The target is subunit IIA of a PTS sugar transporter from an unclassified Phyllobacterium, and the sequence used may be one domain of the protein. Its site is a patch where helices meet loops and a strand, mixing hydrophobic side chains with histidines and charged residues. The binder is a nanobody of 125 residues, numbered sequentially along the chain and not by an antibody scheme. All structures and binding effects described here come from computation, and none has been measured.

Target sequence: MKLNDYIRPDNVAIDLNAVTKSHLFQLLAAKAALITKVPGDEIQRALLKREELGSTGIGHGVAIPHTRMGGIETPTAILVRLRQPIDFDSIDEAPVDIMLMLLTPTTEPNQHLNVLACFSRRLGAAGVLGRMRSATTARALHDCIASKA

Starting nanobody: QVQLVESGGGSVQAGGSLRLSCAASGKTSGILIWGWFRQAPGKEREGVAALLPLVVETYYADSVKGRFTVSLDNAKNTVYLQMNSLKPEDTALYYCAATRRLSDEVFALELYDYWGQGTQVTVSA

Modelled complex:
Amino acid sequence: MKLNDYIRPDNVAIDLNAVTKSHLFQLLAAKAALITKVPGDEIQRALLKREELGSTGIGHGVAIPHTRMGGIETPTAILVRLRQPIDFDSIDEAPVDIMLMLLTPTTEPNQHLNVLACFSRRLGAAGVLGRMRSATTARALHDCIASKA
Amino acid sequence: QVQLVESGGGSVQAGGSLRLSCAASGKTSGILIWGWFRQAPGKEREGVAALLPLVVETYYADSVKGRFTVSLDNAKNTVYLQMNSLKPEDTALYYCAATRRLSDEVFALELYDYWGQGTQVTVSA
């Protein structure tokens, strides 16, 4: 599976100014609406509904908010690094500065797990988070997750 | 790291129920999959149930689907396996397992980094 198929360089933001979890979901939903043409309030509602079941913060300052939705034709990701870490109720209680939002189609029951596993494996690779936190441009941030260099 | 201790095994007649517990201690933050496995005498270790908190999903071997339920109590760092309608072929040593990796191959033995010592379940006819 190639991660470039799911995250375009245009869908990466560096130093995003989100101040709370709720504010972040509002910003992510607005960006996702432009990409997917699904109404932003539907995206925001779906992301929050999943988050209510338990935080999507997976530790080490990383969260992967995600939901399956109708109207999504292919897995769609948005990657952001926040200007300042925010409280996210992560499983290790660390604040989050790296956010990968993932929207997946409802048509295949295991597609979301397969894509999430690919991103999780990449984010856990040695040195990747360090390089993401040192990136100075959105393109450099994208390259950390989408390429091996 | 992570230490896993199973309890709740024992002997029961066919049709009965047992609830296994797996108490986790150590650096349990970051566990992405909790699994239950079993090994019957003369057979290879096999997956029984898996719980994936990130996606809020559970998976079951076909042989136990509908009879077994896996659950997690985050406050107690304890994973449970509720076993109903037990059959003699469920007789096995049951293991709790955990991993910090996410995979769609949820019953692959090599996926799991942490294992308990096992608890015996014996189901008599």

In the starting model, the binder's CDR2 lies against target R50, L53, T56, I58, H66 and H112, and its E57 forms a salt bridge with target R68. CDR3 meets the helix bearing target L113, N114, L116 and A117, while CDR1 reaches the loop residues I91 and D92. Each mutant is made from the working design, the best so far, and is compared with it.

The first mutant carries V56L in CDR2, where the valine rests against target R50 and L53. Its rank is essentially unchanged, and the edit is not kept. Leucine touches the same residues. Elsewhere, binder L54 gains contact with target I64 and binder E57 loses a hydrogen bond to target H112. The position appears to accept either aliphatic side chain, with no reward for the extra carbon.

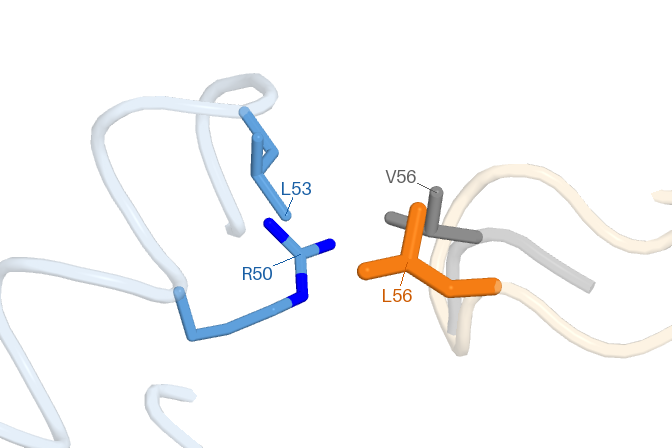
V56L beside target R50 and L53, with the old side chain in gray, the new one in orange and the target's residues in blue. In every panel, a dashed line is a polar contact in that particular model; the text follows the consensus of the predictions, so the two can differ.

L54R and L102G are made together. L54, in CDR2, sits against target T56, I58 and H66 while its backbone hydrogen-bonds to R50 and H66, and L102, in CDR3, covers target L113, L116 and A117. The pair is computed to be strongly unfavorable, and the model no longer places the nanobody reliably. One edit brings a positive charge near target R50 and the other strips a side chain from a hydrophobic contact, so either could be responsible.

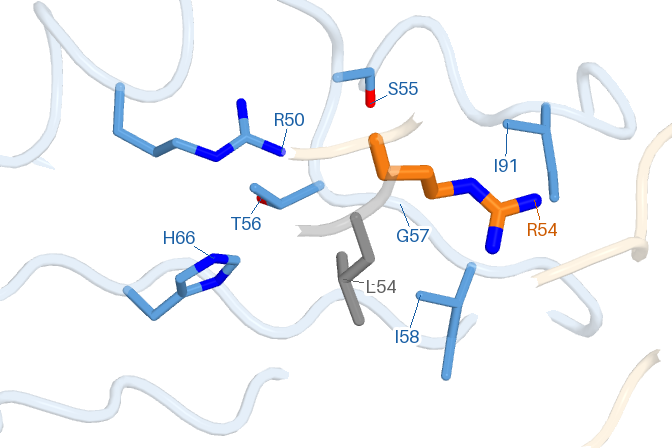
L54R, laid onto the working design's pose, with target R50, T56, I58 and H66 among the residues around it.

S103T alters a CDR3 serine that only grazes target L113 and A117. The mutant ranks level with the working design, which stays as it is. Threonine is just as peripheral, so its added methyl group probably has little to press against. New contacts elsewhere, including a hydrogen bond from binder Y59 to target N110, bring no net gain.

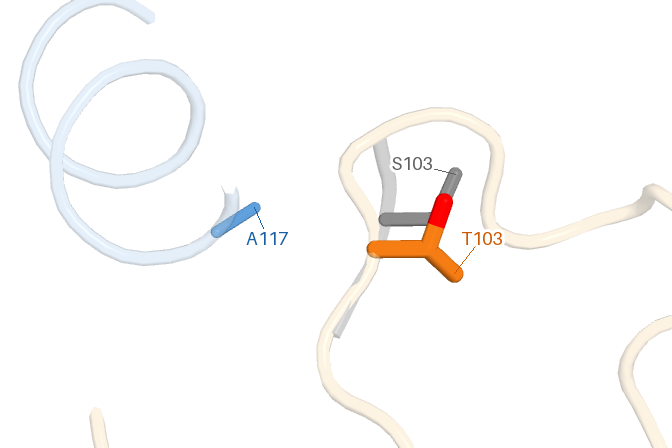
S103T near target A117.

V55R replaces the CDR2 valine that leans on target H112. This mutant ranks far lower and has no dependable bound arrangement. A long, charged side chain may be hard to accommodate here, between the target's histidines and leucines and not far from its R50.

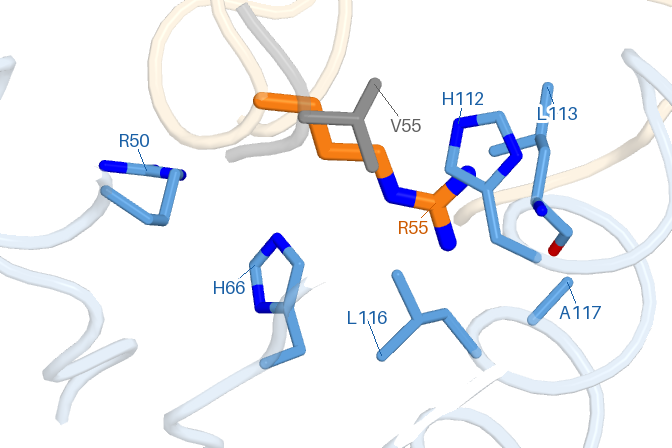
V55R, laid onto the working design's pose, among target R50, H66, H112, L113, L116 and A117.

The next mutant combines P53Q with S103M. The backbone of P53 hydrogen-bonds to target R50, while S103 lies at the edge of target L113 and A117. Together the edits rank much worse, leaving the position of the nanobody uncertain. Losing the proline could loosen the CDR2 backbone, or methionine could crowd the target helix, and the two possibilities cannot be separated.

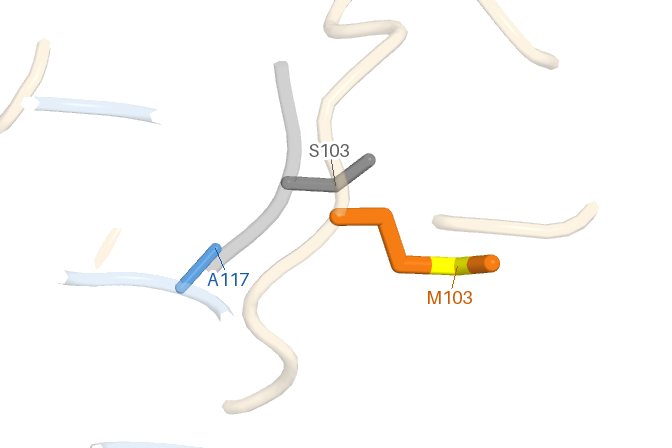
S103M, laid onto the working design's pose, near target A117.

R101E reverses the charge of a CDR3 residue that has no lasting contact with the target. The edit is computed to be favorable, and the mutant becomes the working design. The glutamate forms a salt bridge with target R121, although the bridge from binder E57 to target R68 and the packing of binder D104 against target L113 are lost. The likely reason for the gain is charge complementarity, since an arginine that could only repel R121 gives way to a side chain that pairs with it.

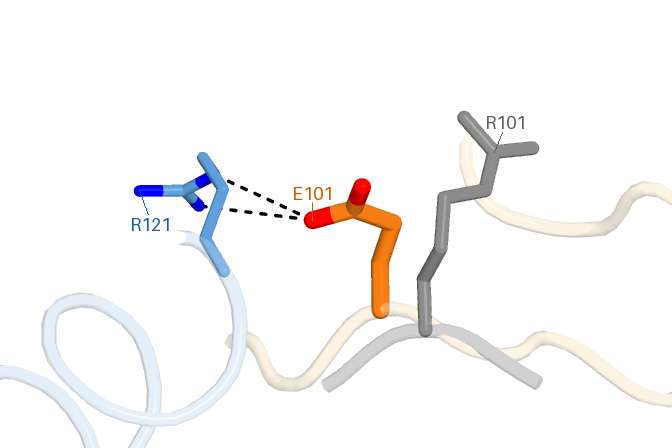
R101E next to target R121.

L102I exchanges the leucine lying over target L113, L116 and A117 for its isomer. The mutant ranks far below the working design and is set aside. Isoleucine reaches the same residues, and binder D104 even regains contact with L113, so the contacts do not explain the drop. Branching at the beta carbon may fit the helix surface poorly or strain CDR3.

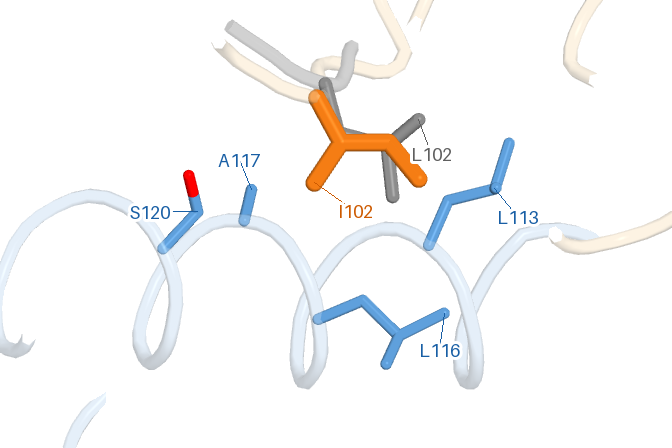
L102I against target L113, L116, A117 and S120.

G30F puts an aromatic ring in CDR1, where the glycine merely brushes target I58. It ranks higher and is carried forward. The phenylalanine settles against target I58, G59, V62, L123 and G124, and its backbone hydrogen-bonds to that of I58. Binder S29 shifts from target D92 toward G59 and H60, hydrogen-bonding to the histidine, while binder L52 and V55 lose their contacts with L113 and H112, respectively. The ring appears to fill a hydrophobic hollow between loop and helix that glycine leaves empty.

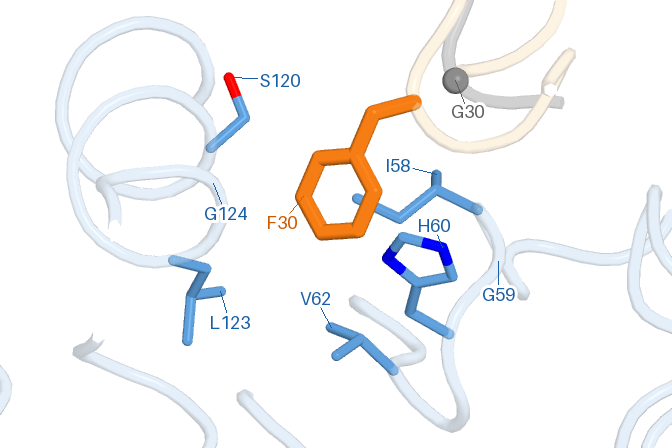
G30F among target I58, G59, H60, V62, S120, L123 and G124.

S29G and I33G each remove a CDR1 side chain. S29 now lies against target G59 and H60 and hydrogen-bonds to H60, whereas I33 makes no consistent target contact. The double mutant ranks better and takes over as the working design. G29 only skims target I58, G59, H60, I91 and D92, and G33 stays clear of the target, so direct contacts do not account for the gain. The glycines may let the loop seat F30 more comfortably, but neither can be credited alone.

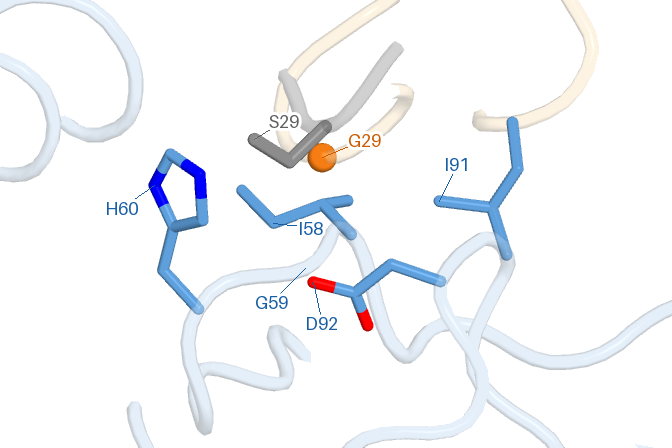
S29G near target I58, G59, H60, I91 and D92.

L54V shortens the CDR2 leucine that nestles against target T56, I58 and H66. The edit is computed to be unfavorable and is dropped. Valine preserves the backbone hydrogen bonds to R50 and H66, and its side chain touches I64 and H66, but it no longer reaches T56 or I58. Leucine's length and shape thus seem to matter in addition to its backbone bonds.

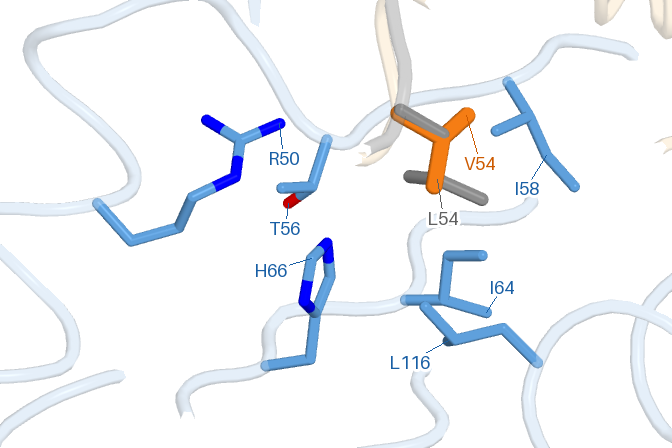
L54V with target R50, T56, I58, I64, H66 and L116.

F30L and L54M change two hydrophobic residues at once. F30 spans target I58, G59, H60, V62, L123 and G124, and L54 meets target T56, I58 and H66. The mutant ranks much lower. Both positions keep their backbone hydrogen bonds, but L30 lies against only I58 and H60, and M54 trades its packing with T56 and H66 for I64 and L116. A less completely filled hollow and a displaced CDR2 contact are both plausible costs, and their shares are unknown.

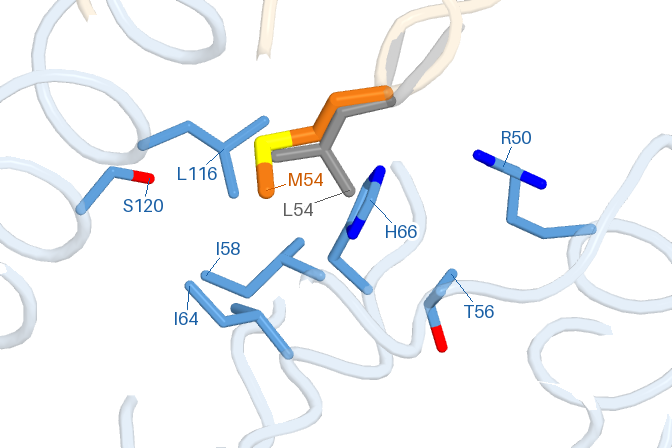
L54M with target R50, T56, I58, I64, H66, L116 and S120.

F30E puts an acid in place of the ring that lies between the target's I58 loop and L123. The computed effect is strongly unfavorable. Glutamate makes only a glancing contact with H60, and the backbone hydrogen bond to I58 disappears, while binder L52 returns to target L113. A carboxylate is costly to remove from water, and this largely nonpolar hollow probably offers it too little in return.

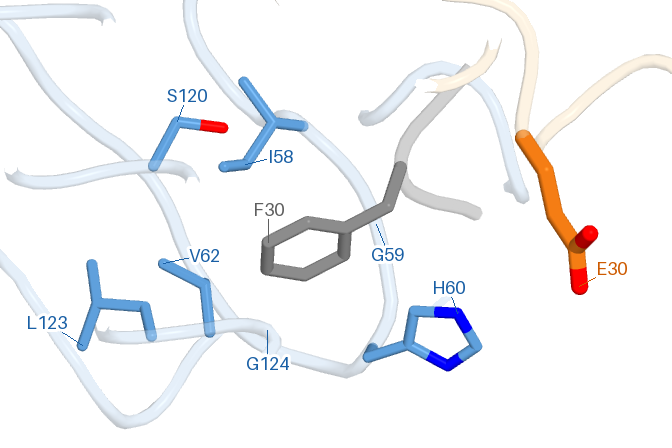
F30E with target I58, G59, H60, V62, S120, L123 and G124.

F30G restores the starting glycine, taking the ring away from target V62, L123 and their neighbors. This mutant ranks worse than the working design. G30 keeps the backbone hydrogen bond to I58, and binder G29 adds one to target H60, but the side-chain packing is gone. The ring itself therefore seems to contribute. The loss is smaller than with glutamate, which suggests that an empty hollow is tolerated better than a charge at this position.

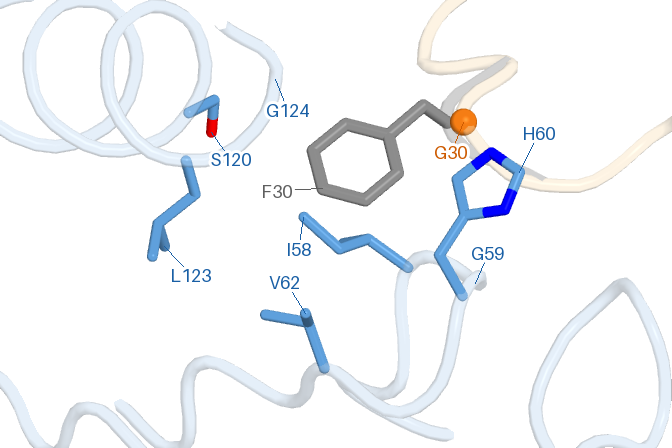
F30G with target I58, G59, H60, V62, S120, L123 and G124.

G29S and E101R also return to starting residues, replacing the glycine that skims the target's H60 and I91 loops and the glutamate paired with target R121. The combination ranks lower and is not adopted. S29 recovers its contact with G59 and its hydrogen bond to H60, while R101 finds no stable partner. Losing the salt bridge is a likely cause, given the earlier result for R101E alone, though the serine's own effect remains unresolved.

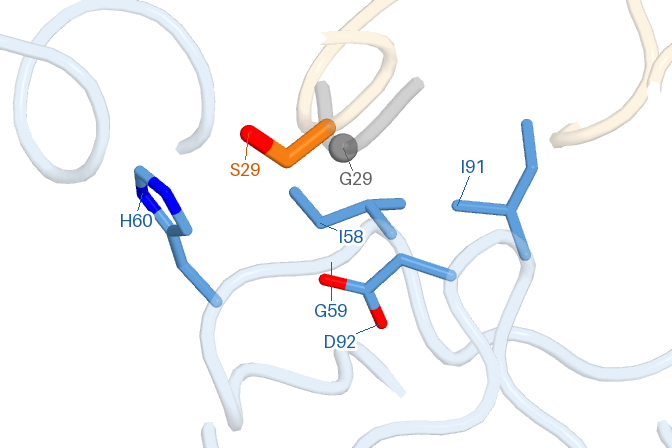
G29S near target I58, G59, H60, I91 and D92.

L54D replaces the leucine held among target T56, I58 and H66 with aspartate. The mutant ranks far worse, and no reliable binding pose emerges. Although target R50 is close, the binder engages it here through the backbone, and the side chain faces largely nonpolar surroundings. Burying a charge there is probably costly, which would also fit the result for the mutant containing L54R.

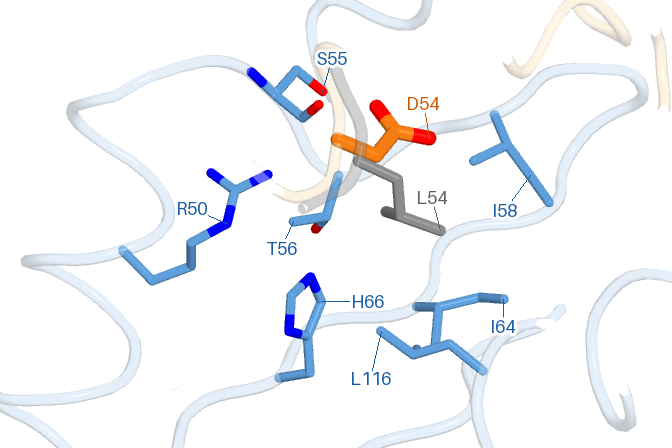
L54D, laid onto the working design's pose, with target R50, T56, I58, I64 and H66 among the nearby residues.

I31V trims a CDR1 isoleucine that lightly touches target I58 and I91. The computed effect is neutral, and the working design stands. Valine retains only a faint contact with I91, suggesting that the missing methyl group contributes little.

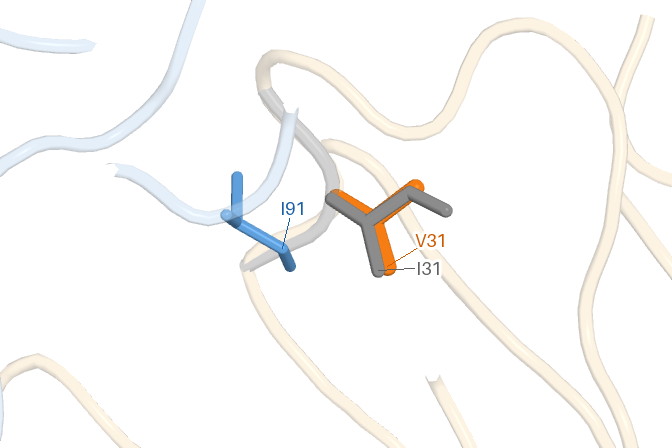
I31V near target I91.

I31L rearranges the same isoleucine at the margin of target I58 and I91. It ranks about the same as the working design and is not retained. Leucine, like valine, just brushes I91. The exact shape of an aliphatic side chain seems to matter little at this edge, in contrast to position 102, where the reverse exchange carries a large penalty.

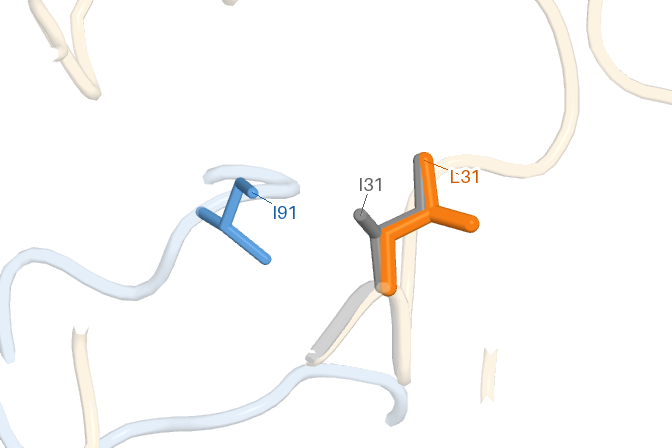
I31L near target I91.

The best design overall carries S29G, G30F, I33G and R101E. It ranks far higher than the starting nanobody, and its interface is predicted with confidence.

Final nanobody: QVQLVESGGGSVQAGGSLRLSCAASGKTGFILGWGWFRQAPGKEREGVAALLPLVVETYYADSVKGRFTVSLDNAKNTVYLQMNSLKPEDTALYYCAATRELSDEVFALELYDYWGQGTQVTVSA

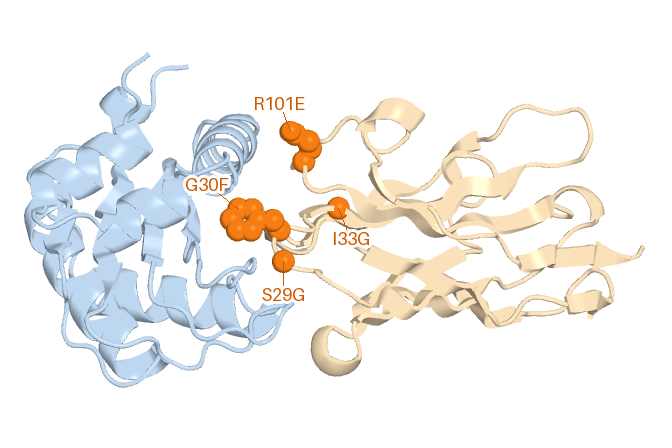
The whole final complex, with the target in pale blue, the binder in pale orange and the side chains that differ from the start as orange spheres.

For this target, the predictions favor a hydrophobic anchor from each CDR, supported by backbone hydrogen bonds and a salt bridge. Binder position 30 does best with phenylalanine, filling the hollow lined by target I58, V62 and L123. Position 54 favors leucine against target T56, I58 and H66, with the backbone of P53 and L54 bonded to R50 and that of L54 also to H66. Position 102 favors leucine over target L113, L116 and A117, and position 101 an acid facing target R121. Glycines at 29 and 33 are favored as a pair, while positions 31, 56 and 103 tolerate the conservative changes tried. The predictions argue against an acid at 30 or 54, arginine at 55, a smaller side chain at 30, and beta-branched substitutes for the leucines at 54 and 102.